# Designing an antibody Fv against a NinB family recombinase

The target is a NinB family recombinase from Enterobacterales: MSMNKDGIRLHKSNFYAIGQQIQPMLESGDCYRLIIKPWKDKRSLSQNSLLWMWNSDVASAVNHHSESKLTEEDLHEFLKDMFCPAKPVTVLGETKMVKSTKLLDTEEMTFYLRRIEVWCAERGIKLRIPANSEYHSKGHDHV

The starting Fv, numbered sequentially along each chain, is: VH: EVQLQQSGPVLVKPGASVKISCKASGYTFTKHAIHWVRQSNGKSLEWIGRIHPEDDSISYKHNFKDKASLTVDKSSSTAYMELHSLTSEDSAVYYCARGQYEYWGQGTTLTVSS VL: QAVVTQESALTTSPGETVTLTCRSSTGAINRVRPANWVQEKPDHLFTGLIAGNTNRVPGVPARFSGSLIGDKAALTITGAQTEDEAIYFCALLQIIIIVFGGGTKLTVL

A model of the two together, with the target as the first chain:
């Protein structure tokens, strides 16, 4: 079980597996701090999957037209800079405004994705919307 | 040797349309986008749009989307730009250029005069 | 809408090293927002020099080099020659949109 910076989802179905991974750590005689918080999904899985699909679609369009070699990670940073709302983050008493899609709730992520969709439509960049996506395009609804 | 050969200078009246050609040679036409740029008053450059011959995908600068129409003919390795509803403000030298602006056409002077 | 700013004019002498700069109003010029460099010589002769900030176009003399200096793109001519007297444009790729700078007139005396 790999250590994820966002933590490990604890559930009755994986309790023993988590315990079996922790036990060897304790046999060294070291002490650890265990933090258990209520699990809260910051975004739906379909929104995050669609986000990365669209980062890829934009990268492909730019690379096709400009002969660039941009990655979906490059476009992730670019689109965050353009459309992601900044939120305050405090570290060691210092507060900075940070643009991170990990800080967006479901409604904020929907708005972020909608800004990307509009921006792409204005530029003729085609975005995929898979049938199993929960996203509903603004262009199919009334303005 | 990559070459982009454009059609010759054009003099037209306001309200006319014109079609400028850009014949490419020395490379695989379908592997590179063709960009269109104009130079007004011999100074500033303004990007109009681009077309990729592989799939006919097109992007326009917003203010040119109703002014210009880009097409390609793969069989002749020629890109075309049609300009519509011309006014004296459209008088400029128009260029085609390949993908990363590495190779340029010689320019087509467009004069719109009553 | 980005505004791309270049020096309006620079003067150098044969054999000298000169650096032209290009700055964007909308943020750093970098790998995602790269600059291309284009030379205009008399009679509307346009030639590409540098693509993607640093990549010299095939056939361009080695004295031309492109770089990033902080948030700016730079074109350096190492050992300028009299035939390098020209106007140099920076073309900024804003993903799908291209924005040109006003051009730098280089005089070689």

All structures and binding outcomes here are computed predictions, not measurements.

## 1. Heavy-chain H52L

Problem: Say whether heavy-chain H52L raises predicted binding.

Solution: It doesn't; predicted binding is flat. Leucine lies against target H64 just as histidine does, suggesting that this contact needs no imidazole ring. The starting design remains the parent.

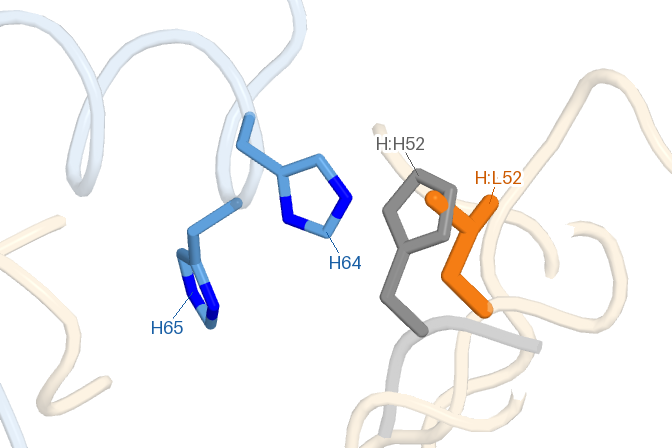
Heavy-chain H52L near target H64 and H65, with the old side chain gray, the new one orange and target residues blue. Only one of the repeated predictions is pictured each time, with dashes for its possible hydrogen bonds; the text goes by what most predictions agree on, which may be fewer bonds.

## 2. Light-chain I97T

Problem: Before ordering light-chain I97T, should we expect it to hurt binding?

Solution: No, it is predicted to help. Isoleucine grazes target R123, whereas the smaller, polar threonine grazes target H65. Heavy-chain A33 and Q100 gain hydrogen bonds to target E67, and heavy-chain S57 switches its bond from target H65 to H64. The benefit may therefore be indirect, through a resettled interface. This mutant becomes the parent.

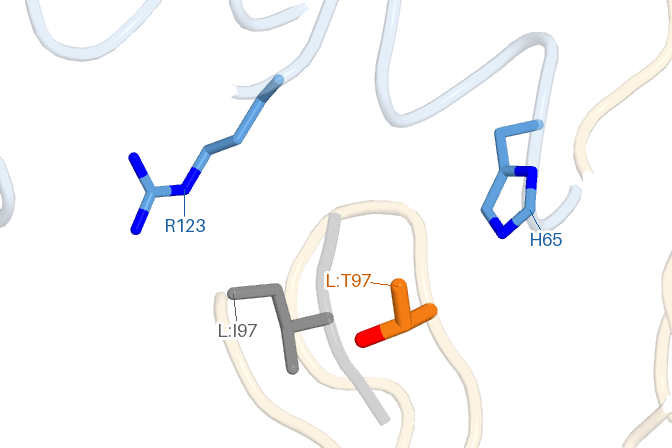
Light-chain I97T with target H65 and R123.

## 3. Light-chain P34K

Problem: The light-chain P34K mutant and the parent are predicted to bind about equally. True or false?

Solution: False; the mutant is predicted to bind worse. Lysine hydrogen-bonds to target S68, which proline only brushes. However, heavy-chain Q100 and light-chain R31 lose their bonds to the target backbone at E67 and K69, respectively. Proline's rigidity may hold CDR-L1 in a useful shape, so it stays.

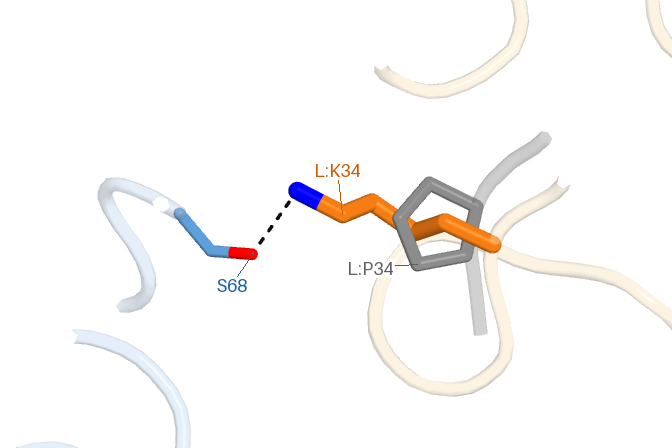
Light-chain P34K beside target S68.

## 4. Light-chain R31K

Problem: Does light-chain R31K compromise predicted binding relative to the parent?

Solution: No, it is a predicted improvement. Both residues in this CDR-L1 position form a salt bridge with target D74. Lysine gives up arginine's hydrogen bond to the target K69 backbone but nestles against L70 and D74, so its slimmer chain probably fits better while supplying the same charge. The replacement is carried forward.

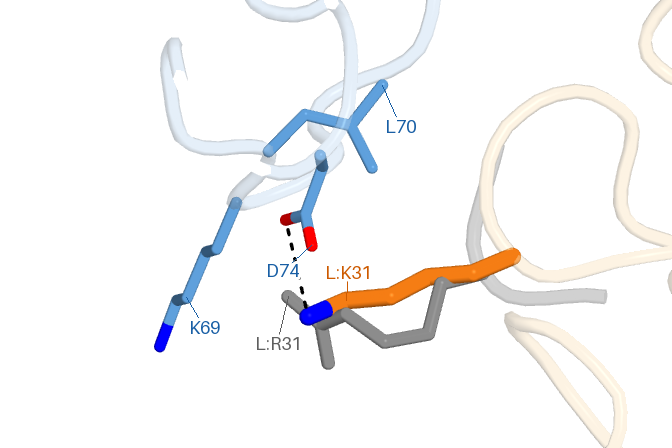
Light-chain R31K with target K69, L70 and D74.

## 5. Heavy-chain R50K

Problem: Does heavy-chain R50K strengthen predicted binding?

Solution: No, it stays about the same. In CDR-H2, arginine both rests on target H65 and hydrogen-bonds to it. Lysine keeps only the packing, which suggests the bond is dispensable. The parent keeps arginine.

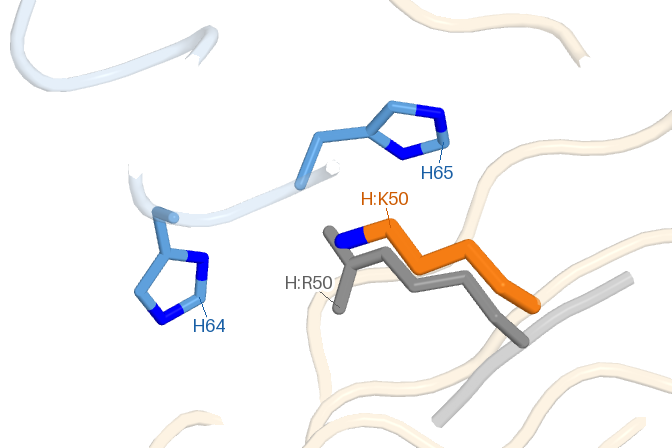
Heavy-chain R50K near target H64 and H65.

## 6. Heavy-chain R50G

Problem: Say whether heavy-chain R50G raises predicted binding.

Solution: It doesn't; it lowers predicted binding. Glycine loses both the hydrogen bond and the packing with target H65, and new contacts to that residue from heavy-chain A33 and H35 do not compensate. Since lysine is tolerated, a long side chain covering target H65 seems to be what matters. The parent is unchanged.

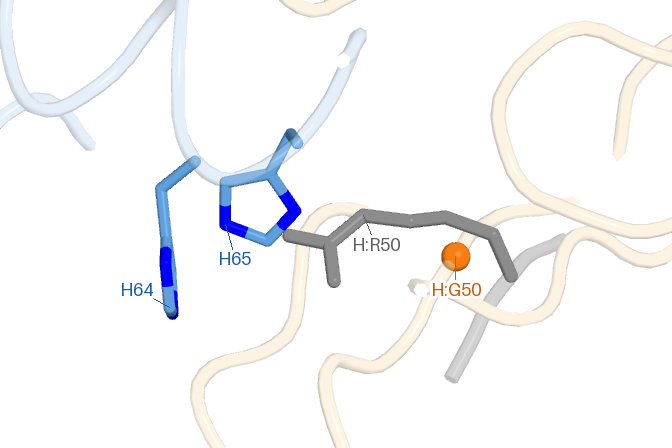
Heavy-chain R50G near target H64 and H65.

## 7. Light-chain L93H

Problem: Before ordering light-chain L93H, should we expect it to hurt binding?

Solution: No, the prediction is that it helps. Both side chains sit against target S66, a polar neighbor that may suit histidine better. Heavy-chain Q100 gains a hydrogen bond to the S66 backbone, light-chain V32 reaches target L75, and light-chain I95 reaches target R123, although light-chain I96 leaves target I125. These surrounding shifts may supply the gain. This mutant is the new parent.

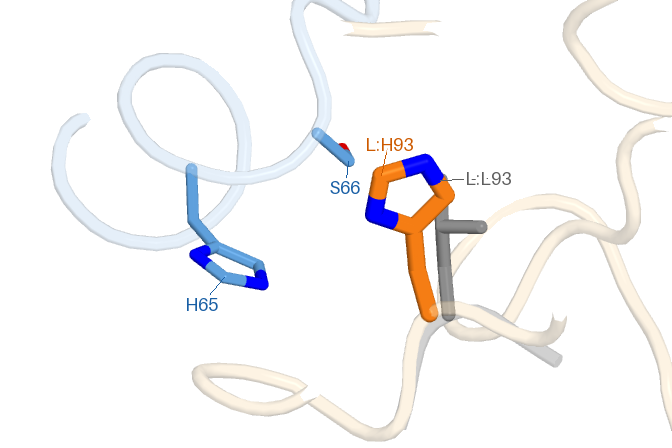
Light-chain L93H with target H65 and S66.

## 8. Heavy-chain A33G

Problem: The heavy-chain A33G mutant and the parent are predicted to bind about equally. True or false?

Solution: True. This CDR-H1 residue hydrogen-bonds to target E67 through its backbone, which glycine does equally well without a methyl group. Light-chain I96 loses its backbone bond to target H65, at no evident cost. Alanine stays.

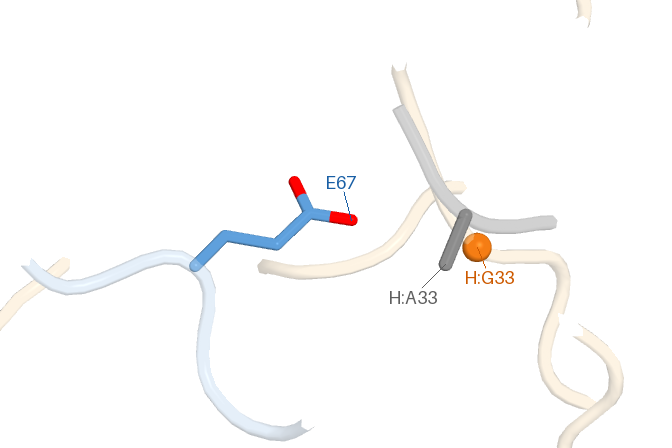
Heavy-chain A33G beside target E67.

## 9. Light-chain I95L

Problem: Does light-chain I95L compromise predicted binding relative to the parent?

Solution: Yes, severely. In CDR-L3, isoleucine presses against the target's helical residues F78, W119 and R123. Leucine keeps the aromatic pair but trades R123 for V62, and light-chain I96 also loses target R123. The two side chains are equally large and similarly hydrophobic, so the position of the branch probably decides the fit. The replacement is dropped.

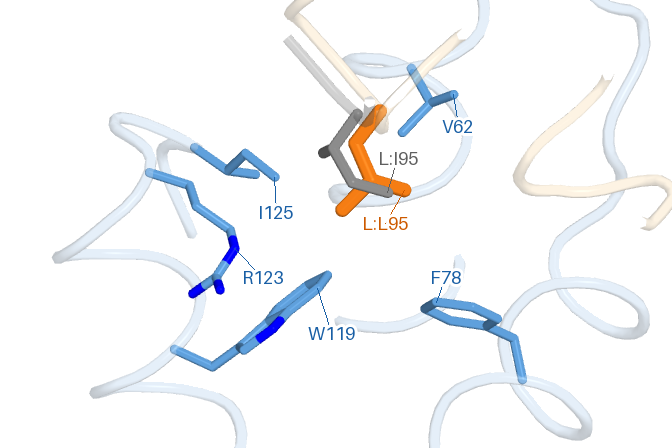
Light-chain I95L among target V62, F78, W119, R123 and I125.

## 10. Heavy-chain Q100R

Problem: Does heavy-chain Q100R strengthen predicted binding?

Solution: No, it is about unchanged. Glutamine in CDR-H3 touches target E67 and hydrogen-bonds to the backbone of S66 and E67. Arginine lies against both but loses those bonds, and forms no salt bridge with E67 despite the opposite charge. Added packing may offset the lost bonds. Glutamine stays.

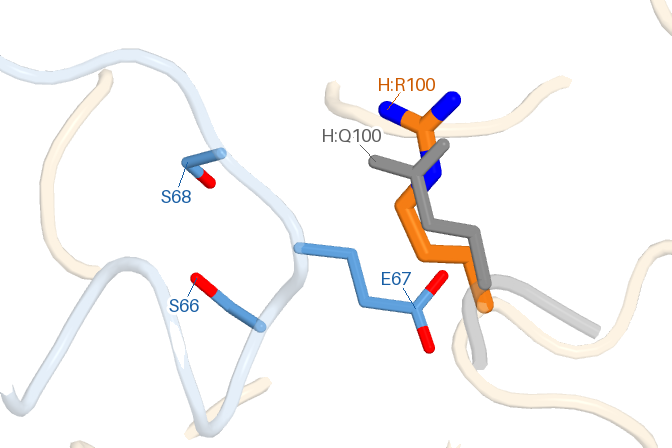
Heavy-chain Q100R with target S66, E67 and S68.

## 11. Light-chain I98V

Problem: Say whether light-chain I98V raises predicted binding.

Solution: It doesn't; predicted binding is level. Either residue only skims target H65, so removing one carbon probably matters little. Light-chain H93 gains packing and a hydrogen bond with target H65, yet no benefit follows. The parent stands.

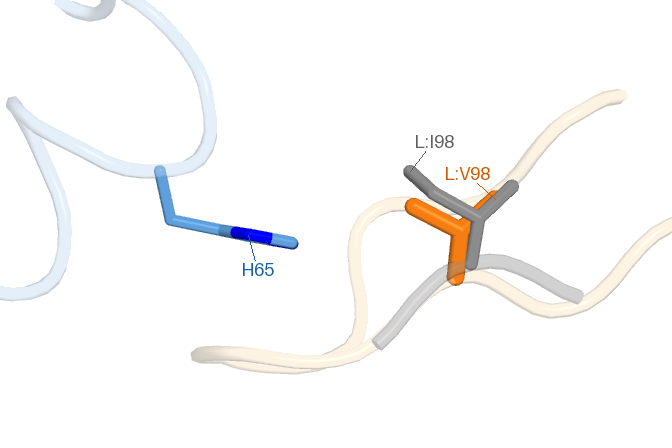
Light-chain I98V beside target H65.

## 12. Light-chain I95P

Problem: Before ordering light-chain I95P, should we expect it to hurt binding?

Solution: Yes, predicted binding suffers. Proline keeps target W119 and gains V62 and a backbone hydrogen bond to H65, but loses F78 and R123. Extra packing by light-chain I96 does not rescue it. Both replacements here exchange target R123 for V62, again suggesting that isoleucine's shape suits this patch. It is retained.

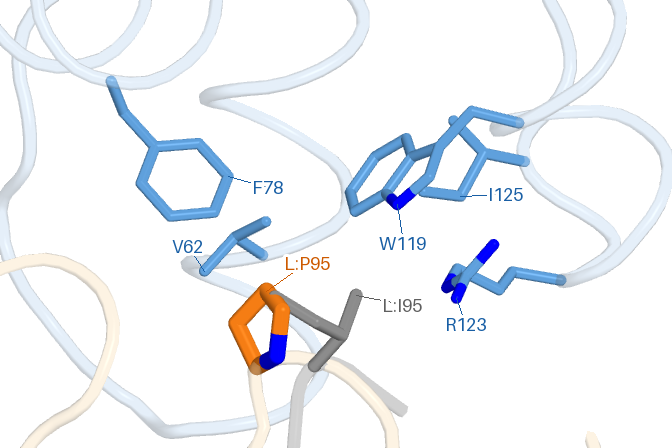
Light-chain I95P among target V62, F78, W119, R123 and I125.

## 13. Heavy-chain G99L

Problem: The heavy-chain G99L mutant and the parent are predicted to bind about equally. True or false?

Solution: False; the mutant is predicted to bind far worse. Glycine scarcely meets target E67, and leucine finds no stable target contact. Light-chain I95 loses target R123, while heavy-chain E102 sheds an unfavorable like-charge approach to target E67. These contacts hardly explain so large a drop; CDR-H3 may need glycine's compactness or flexibility. The parent keeps it.

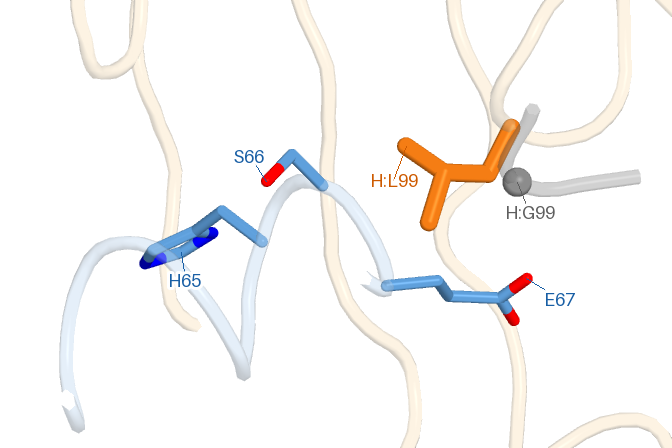
Heavy-chain G99L near target H65, S66 and E67.

## 14. Heavy-chain S57F

Problem: Does heavy-chain S57F compromise predicted binding relative to the parent?

Solution: Yes, it does. Serine's hydrogen bond to target H64 gives way to phenylalanine leaning on target H65. Light-chain I95 loses target R123, and light-chain I96 loses its backbone bond to target H65. The bulky ring may displace the binder where a small hydroxyl group fits. Serine stays.

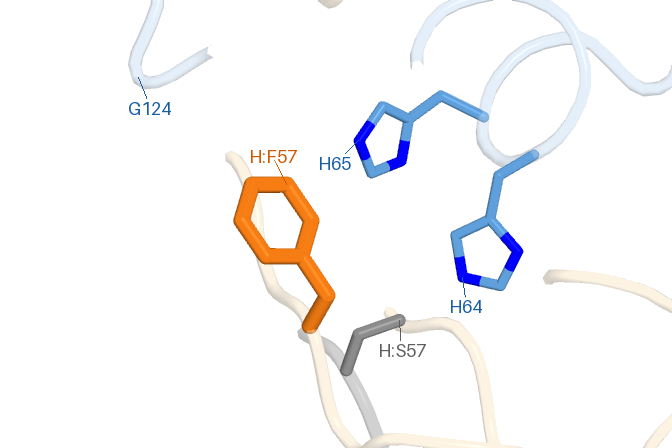
Heavy-chain S57F with target H64, H65 and G124.

## The best design and what the target wants

The best design combines light-chain I97T, R31K and L93H, and is predicted to bind far better than the start, with a confidently modeled interface.

Its sequence is: VH: EVQLQQSGPVLVKPGASVKISCKASGYTFTKHAIHWVRQSNGKSLEWIGRIHPEDDSISYKHNFKDKASLTVDKSSSTAYMELHSLTSEDSAVYYCARGQYEYWGQGTTLTVSS VL: QAVVTQESALTTSPGETVTLTCRSSTGAINKVRPANWVQEKPDHLFTGLIAGNTNRVPGVPARFSGSLIGDKAALTITGAQTEDEAIYFCALHQIITIVFGGGTKLTVL

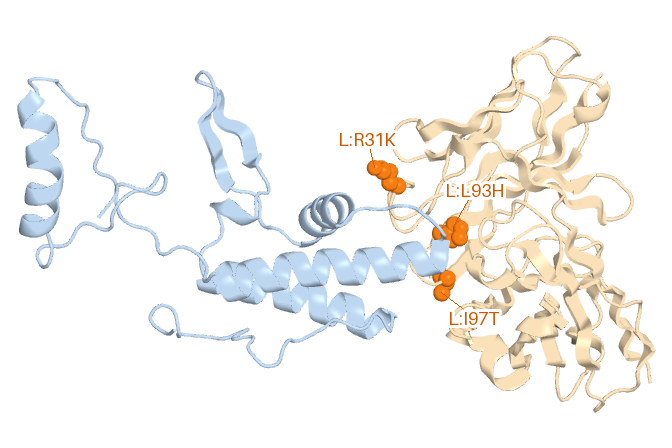
The whole final complex, with the target pale blue, the binder pale orange and side chains that differ from the start as orange spheres.

On the light chain, the predictions favor isoleucine at 95 against target F78, W119 and R123, and lysine at 31 pairing with target D74. Hydrophobic light-chain V32 covers target L70, L75 and F78. Polar histidine at 93, beside target S66, and threonine at 97, near target H65, are preferred to the original aliphatic residues.

The heavy chain holds the target's stretch from H64 to E67. Here the predictions favor a long side chain at 50, arginine or lysine, over target H65, and small, polar serine at 57 bonding to target H64. Heavy-chain H32, A33 and Q100 hydrogen-bond to target E67, though the replacements tried at 33 and 100 are tolerated.

The predictions argue against adding bulk at heavy-chain G99 or S57, stripping the side chain from heavy-chain R50, and replacing light-chain P34 with lysine or I95 with proline or even the closely related leucine.